# Side-chain swaps in a minibinder against THEM4

The target was the acyl-coenzyme A thioesterase THEM4 from Negativicutes.

Target sequence: MANSEQREQANQWCFGCGRQNPIGLKLEFTEENDLYSTKFTAGPEHQSYDGIVHGGIVSTVLDEITTRYLYSKGHNVVTARLEVRFRKPTPIGVELTATSQIISHRRNIYEMEGIIKLPNGTVTAEAKATVAVVNGGQA

Starting binder sequence: GYYNYRIHVEARNPRGRIKRIVFKAEWPATMTDAELQQYARFMGHLFLSDFPDFNDPRRVRLNITIERLPQ

The two are predicted to dock like this:
């Protein structure tokens, strides 16, 4: 298995976390108490309606944080299913927190939960993700 | 560019209860005062949306002060 330095240097063009992607979100992650987290502030370039982050961008963040958590544990993974519930508008211009956690694990399948929340804790979006661990060099 | 703002929201519900919210926002430097008030009002009601006594924008009155922060 790749060591943590090799895994940190991989995927530098990923739209979610790639450091070299010029239009990427450049998400950085922390883990505490089995909760994986990232903070990000979206701008006008990420919006759909004025002031509101595009639902596709919201979905990308939720996909990224649910899959990246498993990647951080040494797995190579692909998303099999992502179900997003848009509870409230996700605004641009304020620092958002996205979190994910493992709900269950059976064989090579993980069920993940993710949320995006405002600085005051209000949840604007949530996701359930089915993520498959893959063997070898397939993404 | 962008300016950084600190937004102070004082919300008053029909029963006279008050809730105060402070948040920071990074918004385009080209926004007019009217647009800043509009965005701040939208954000105020969004932050209040989980509080049952304050979650109806038609019944809650907001007093909003916007402070531009140093860069």
């Amino acid at each position: 298995m790749a060591n943590s330095e090799q895994r940190e240097q991989a995927n530098q063009w990923c739209f979610g976390c790639g450091r070299q992607n010029p239009i990427g979100l450049k998400l950085e992650f922390t883990e505490e108490n089995d909760l994986y987290s990232t903070k990000f502030t979206a701008g006008p370039e990420h919006q759909s309606y004025d002031g509101i982050v595009h639902g596709g961008i919201v979905s990308t963040v939720l996909d990224e944080i649910t899959t990246r958590y498993l990647y951080s544990k040494g797995h190579n993974v692909v998303t099999a299913r992502l179900e997003v519930r848009f509870r409230k508008p996700t605004p641009i211009g304020v620092e958002l927190t996205a979190t994910s956690q493992i709900i269950s694990h059976r064989r090579n399948i993980y069920e993940m939960e993710g949320i995006i929340k405002l600085p005051n804790g209000t949840v604007t979006a949530e996701a359930k993700a089915t993520v498959a661990v893959v063997n070898g060099g397939q993404a | 560019g962008y300016y950084n703002y600190r937004i102070h929201v004082e919300a008053r519900n029909p029963r006279g209860r008050i809730k105060r919210i402070v948040f920071k926002a990074e918004w385009p430097a080209t926004m007019t005062d009217a647009e800043l008030q509009q965005y701040a009002r939208f954000m105020g009601h969004l932050f209040l949306s989980d509080f049952p006594d304050f979650n109806d924008p038609r019944r809650v009155r907001l007093n909003i002060t916007i402070e531009r922060l140093p860069q």

Nothing was measured in the laboratory; all structures and effects on binding were computed.

1. The first design combined Glu26Asp and Phe47Ala. In the starting binder, Glu26 on the second strand shared a backbone hydrogen bond with target Gly93, while helical Phe47 lay against target Leu118, Pro119 and Asn120, its backbone bonding to Asn120. The prediction was greatly reduced binding. No reliable pose emerged. Loss of the aromatic ring was a plausible cause, but neither swap was tested alone.

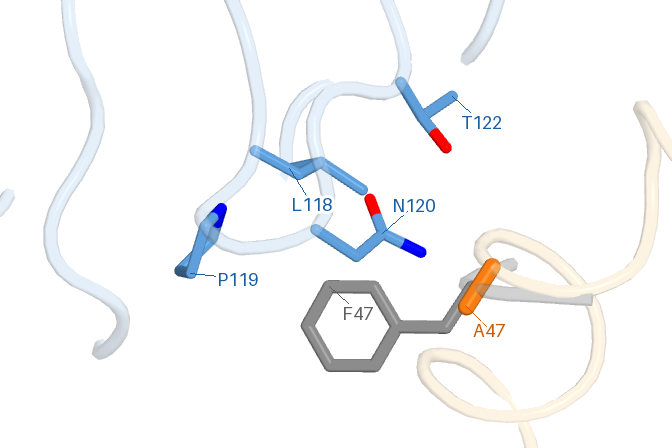
Phe47Ala near target Leu118, Pro119 and Asn120, with the old side chain gray, the new one orange and target residues blue. Dashes in these pictures mark polar contacts in a single prediction; only those that persist from model to model count as bonds in the text.

2. Ser49Asn replaced a helix residue that touched target Lys88 and hydrogen-bonded to it. Following this swap, the binder was predicted to bind far more weakly. It could not be placed with confidence; the larger amide may not have fitted where the hydroxyl had.

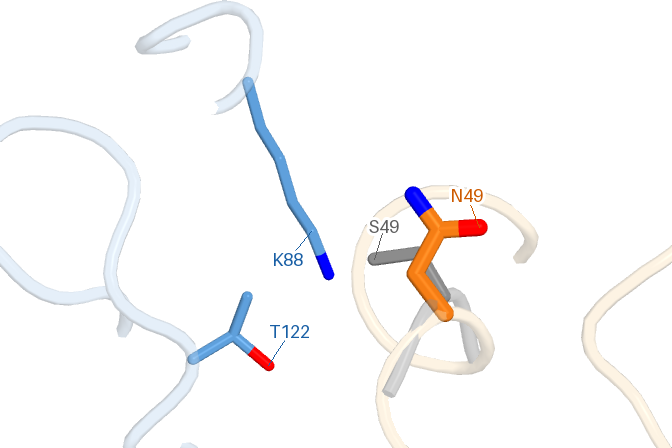
Ser49Asn, overlaid on the earlier pose, with target Lys88 and Thr122.

3. Leu46Tyr altered a helix residue seated among target Lys88, Pro91 and Leu118. Modelled target engagement was sharply reduced relative to the incumbent, the best design so far. The complex was poorly defined, suggesting that this site could not accommodate a long, hydroxyl-bearing ring.

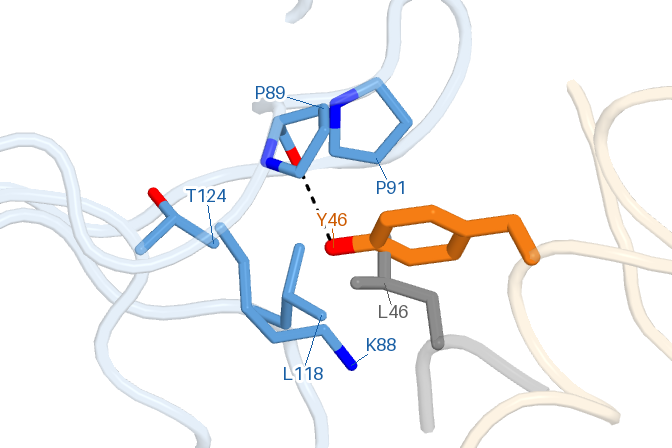
Leu46Tyr with target Lys88, Pro89, Pro91 and Leu118.

4. Tyr2His was paired with Phe47Arg. Tyr2, on the binder's first strand, rested on target Pro44 and hydrogen-bonded to Glu45; binder Phe47 covered the target loop from Leu118 to Asn120. According to the model, the pair likely diminished binding severely. No dependable pose remained. A charge may have suited the Leu118 and Pro119 surface poorly, although the histidine's share was unknown.

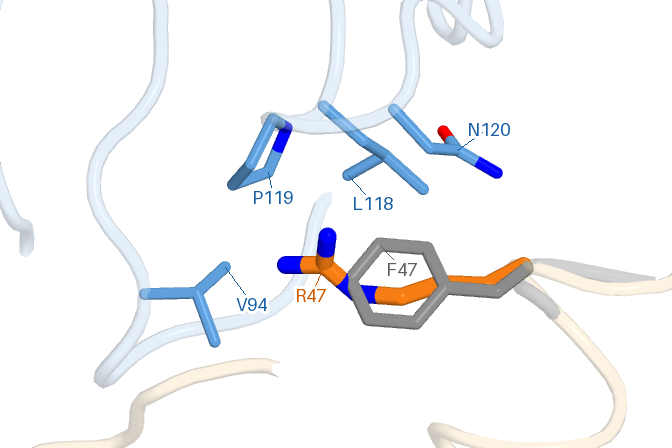
Phe47Arg, overlaid on the earlier pose, with target Val94, Leu118, Pro119 and Asn120.

5. Ala25Glu changed a second-strand residue that only grazed target Gly93 and Val94. With the incumbent as reference, computed affinity decreased steeply. The binder's placement became uncertain, perhaps because a long side chain lacked room beside the backbone bond to target Gly93.

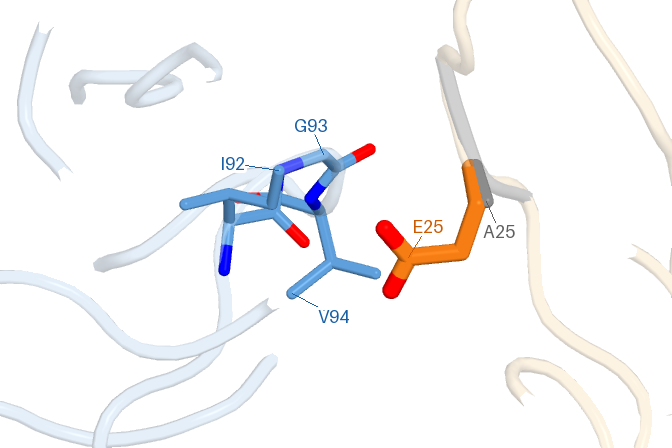
Ala25Glu, overlaid on the earlier pose, with target Ile92, Gly93 and Val94.

6. Glu26Arg reversed the charge of the strand residue whose backbone bonded to target Gly93. Set against the incumbent, this design was far superior in predicted binding and replaced it. Arg26 kept the same bond and added no contact, so contacts did not explain the gain. Longer-range electrostatics may have contributed.

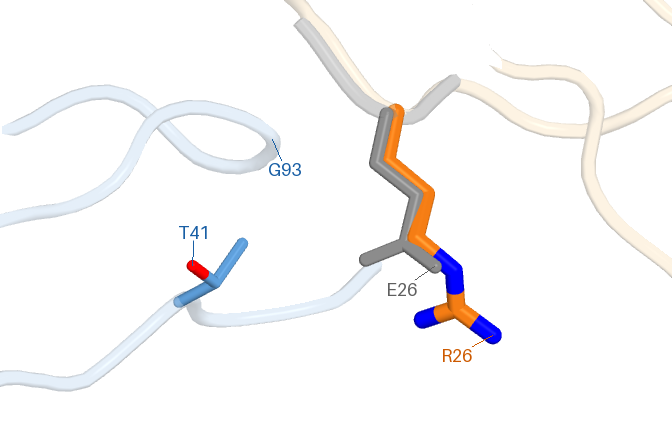
Glu26Arg with target Thr41 and Gly93.

7. Leu46Tyr was applied to the Arg26 binder, in which the leucine still met target Lys88, Pro91 and Leu118. The predicted result was a large loss of binding. Again no clear pose formed, consistent with a local misfit that Arg26 could not offset.

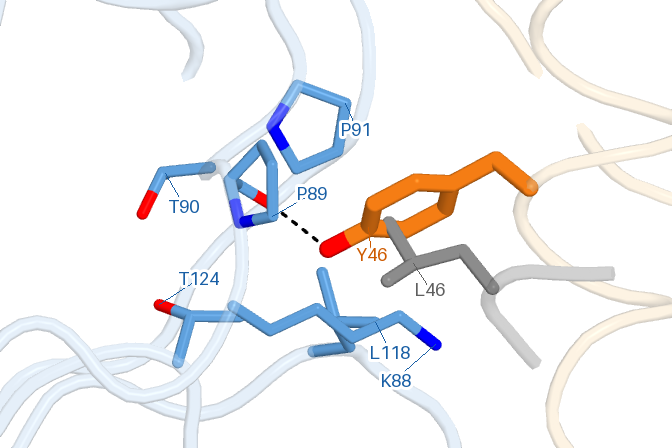
Leu46Tyr with target Lys88 through Pro91, Leu118 and Thr124.

8. Leu46Ile was combined with Asp50His. Binder Leu46 contacted target Lys88, Pro91 and Leu118; binder Asp50, in the loop after the helix, formed a salt bridge with target Lys88 and both touched and hydrogen-bonded to Thr122. After these swaps, the binder was expected to bind much more weakly. Its pose was unresolved. Removal of the negative charge, altered branching at position 46, or both could have been responsible.

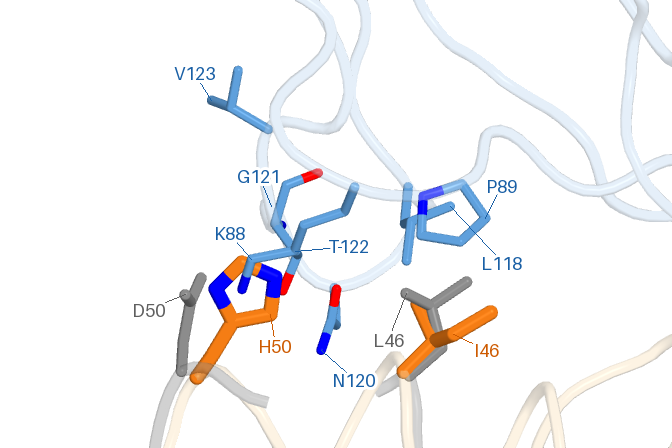
Leu46Ile and Asp50His, overlaid on the earlier pose, with target Lys88, Leu118 and Thr122.

9. Arg26Gln put a neutral amide at the binder position paired with the backbone of target Gly93. Predicted engagement was reduced relative to the incumbent. The backbone bond persisted, which hinted that arginine's advantage lay in its positive charge.

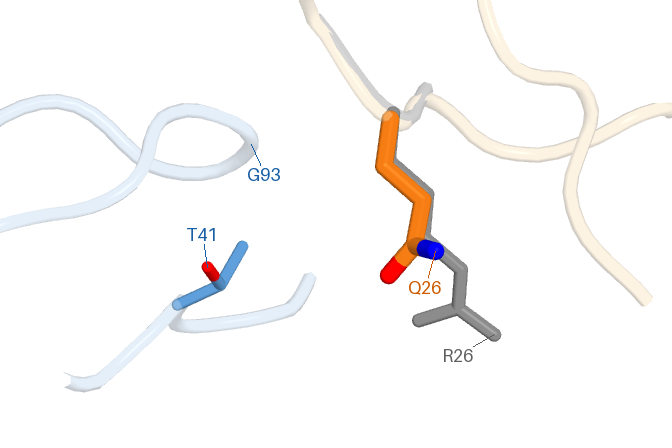
Arg26Gln with target Thr41 and Gly93.

10. Tyr39Gln and Met43Leu were made together in the helix. Tyr39 had leaned on target Gly51 and hydrogen-bonded to its backbone, while Met43 contacted target Pro91 and Val94. The model indicated that the pair likely enhanced binding, and both were carried forward. Leu43 kept methionine's partners, Gln39 merely brushed target Asp50 and Gly51, and binder Phe23 lost its packing against target Val94. The less flexible leucine may have suited the nonpolar patch, but neither swap could be credited alone.

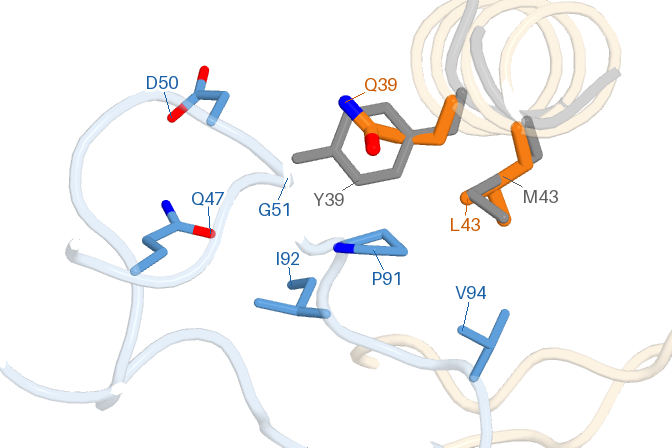
Tyr39Gln and Met43Leu with target Asp50, Gly51, Pro91 and Val94.

11. Phe42Tyr and Leu43Glu changed adjacent helix residues, the first lying on target Ile52 and Pro89, the second on target Pro91 and Val94. Predicted affinity fell far below the incumbent's. Tyr42 retained both partners, but Glu43 lost target Val94, and binder Leu46 lost target Lys88 and Leu118. A carboxylate on a nonpolar surface was the likelier problem, although the added hydroxyl could not be excluded.

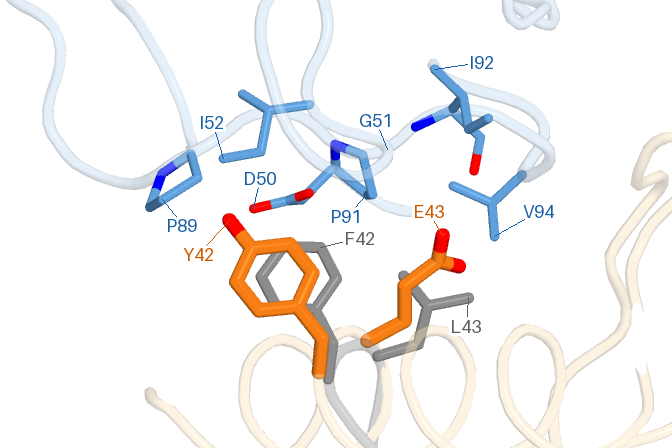
Phe42Tyr and Leu43Glu with target Ile52, Pro89, Pro91 and Val94.

12. Ala25Gln lengthened the small strand residue that lightly touched target Gly93 and Val94. Compared with the incumbent, the design was far inferior in modelled binding. No convincing pose was found. Since neutral glutamine fared like glutamate, size seemed a better explanation than charge.

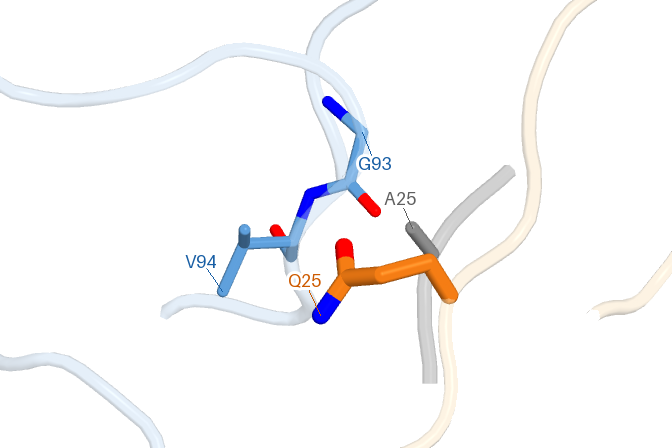
Ala25Gln with target Gly93 and Val94.

13. Arg26Tyr placed a ring on the strand residue bonded to target Gly93. The model's call was reduced binding. Tyr26 preserved the backbone bond, as glutamine had, again consistent with a preference for positive charge that direct contacts did not reveal.

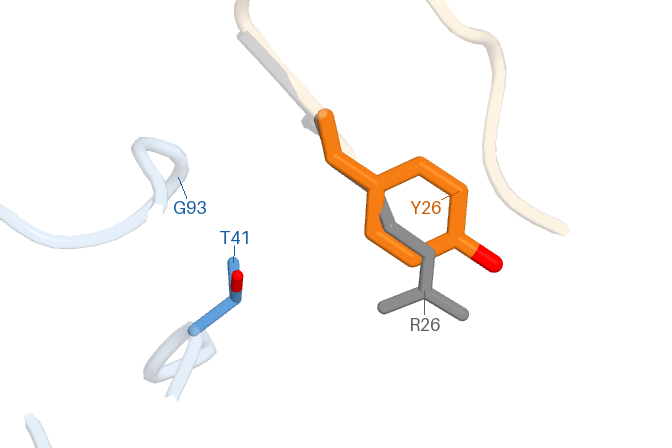
Arg26Tyr with target Thr41 and Gly93.

14. Leu43Met and Leu46Ile exchanged two helical leucines, the first touching target Pro91 and Val94, the second target Lys88, Pro91 and Leu118. With these swaps, the binder was predicted to bind far more weakly. Met43 kept its partners, and binder Gln39 gained a hydrogen bond to the backbone of target Gly51. Ile46 met target Pro89 and Leu118 but lost Lys88 and Pro91. That shift suggested a need for leucine's shape at position 46, though Leu46Ile was not isolated.

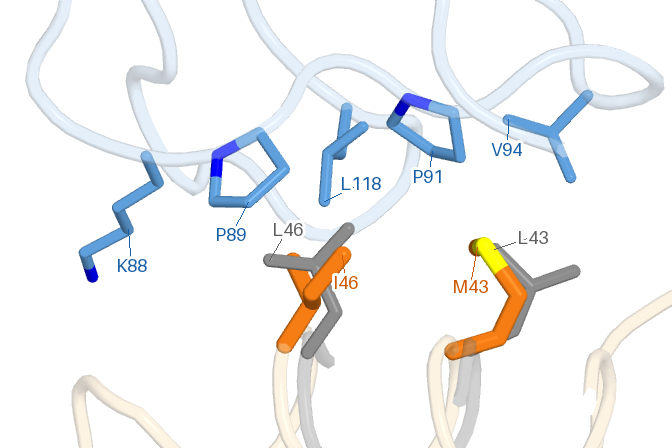
Leu43Met and Leu46Ile with target Lys88, Pro89, Pro91, Val94 and Leu118.

15. Arg17Gln neutralized a second-strand residue that had no persistent contact with the target. Computed engagement was comparable to the incumbent's, and the swap was not kept. Gln17 likewise found no partner, so charge this far from the interface appeared to matter little.

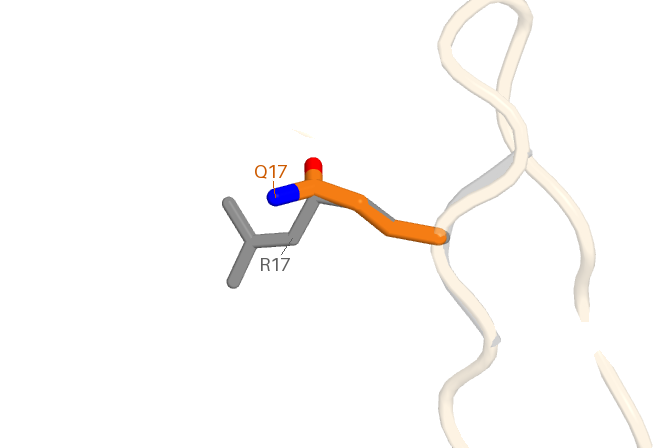
Arg17Gln, with no target residue near enough to be drawn.

16. Tyr2Val removed the first-strand ring that rested on target Pro44 in the incumbent. By the model's account, it likely diminished binding. Val2 made no lasting contact, presumably because it was too short to reach the proline.

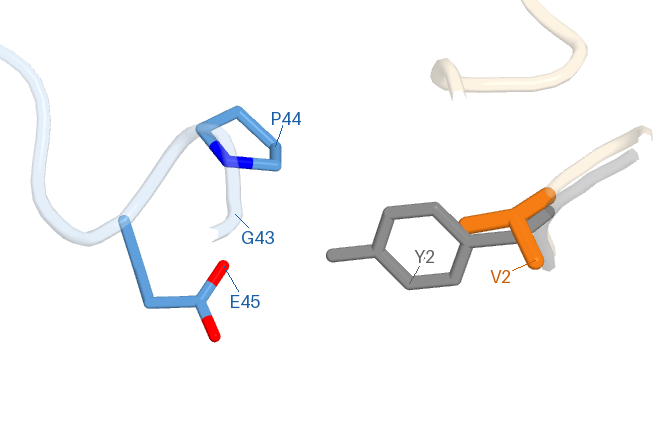
Tyr2Val with target Gly43, Pro44 and Glu45.

17. Phe23Ile replaced a second-strand ring that by then only skimmed target Val94. Predicted affinity increased, and the design became the incumbent. Ile23 also made only marginal contact, but binder Phe47 now packed against target Val94. The smaller side chain may have allowed that ring to settle closer.

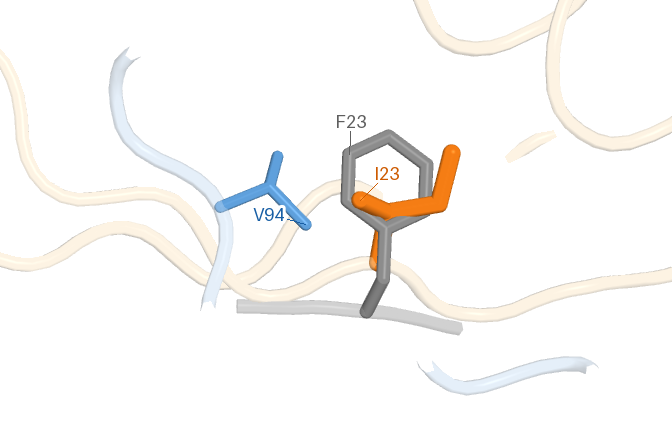
Phe23Ile with target Val94.

18. Pro28Tyr changed a second-strand residue lying against target Pro44. Set beside the incumbent, this design was inferior in predicted binding. Tyr28 still touched the same proline, leaving the loss unexplained by contacts; binder Pro28 may have helped by restraining the backbone.

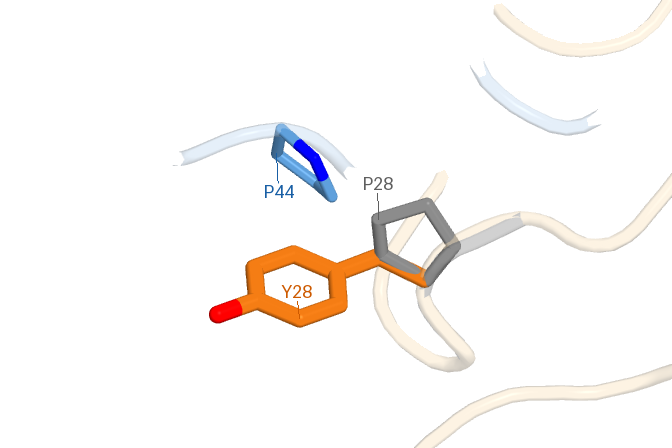
Pro28Tyr with target Pro44.

19. Leu46Asp put a short acid in place of the helical leucine among target Lys88, Pro91 and Leu118. The prediction was a severe drop in binding. No trustworthy pose was obtained. Despite the nearby lysine, the site appeared to need a well-fitting nonpolar side chain.

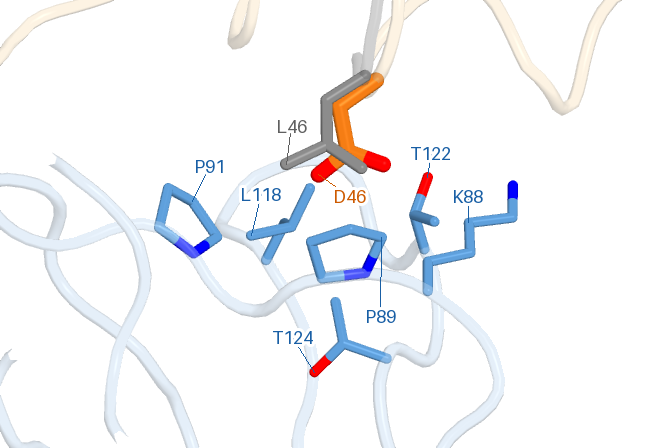
Leu46Asp with target Lys88, Pro89, Pro91 and Leu118.

The best design overall was design 17, carrying Phe23Ile, Glu26Arg, Tyr39Gln and Met43Leu. It was predicted to bind far better than the starting binder, and its interface was modelled with confidence.

Final binder sequence: GYYNYRIHVEARNPRGRIKRIVIKARWPATMTDAELQQQARFLGHLFLSDFPDFNDPRRVRLNITIERLPQ

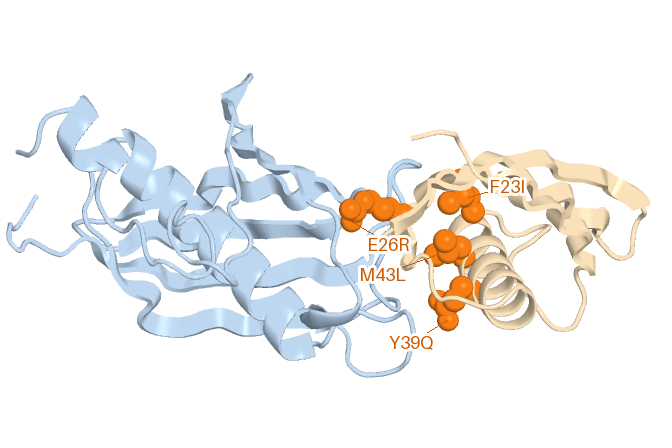
The final complex, with the target pale blue, the binder pale orange and side chains that differ from the start shown as orange spheres.

The predictions favored a closely fitted nonpolar helix face against the target's loops. Binder Leu46 sat among target Lys88, Pro91 and Leu118, with Phe42 on target Ile52 and Pro89, Leu43 on target Pro91 and Val94, and Phe47 on target Val94 and Leu118 through Asn120. Beside this face, the favored binder kept a small hydroxyl at Ser49 and an acid at Asp50, both engaging target Lys88. The preferences at binder positions 39, 42, 43, 47 and 50 rested only on paired swaps and were less certain.

On the binder's strands, the predictions favored Tyr2 and Pro28 against target Pro44, isoleucine over phenylalanine at position 23, a small residue at 25, and arginine at 26, whose backbone paired with target Gly93. They argued most clearly against tyrosine or aspartate at binder position 46, long side chains at 25 and asparagine at 49. More tentatively, they disfavored isoleucine at 46, charged residues at 43 or 47, and loss of the acid at 50.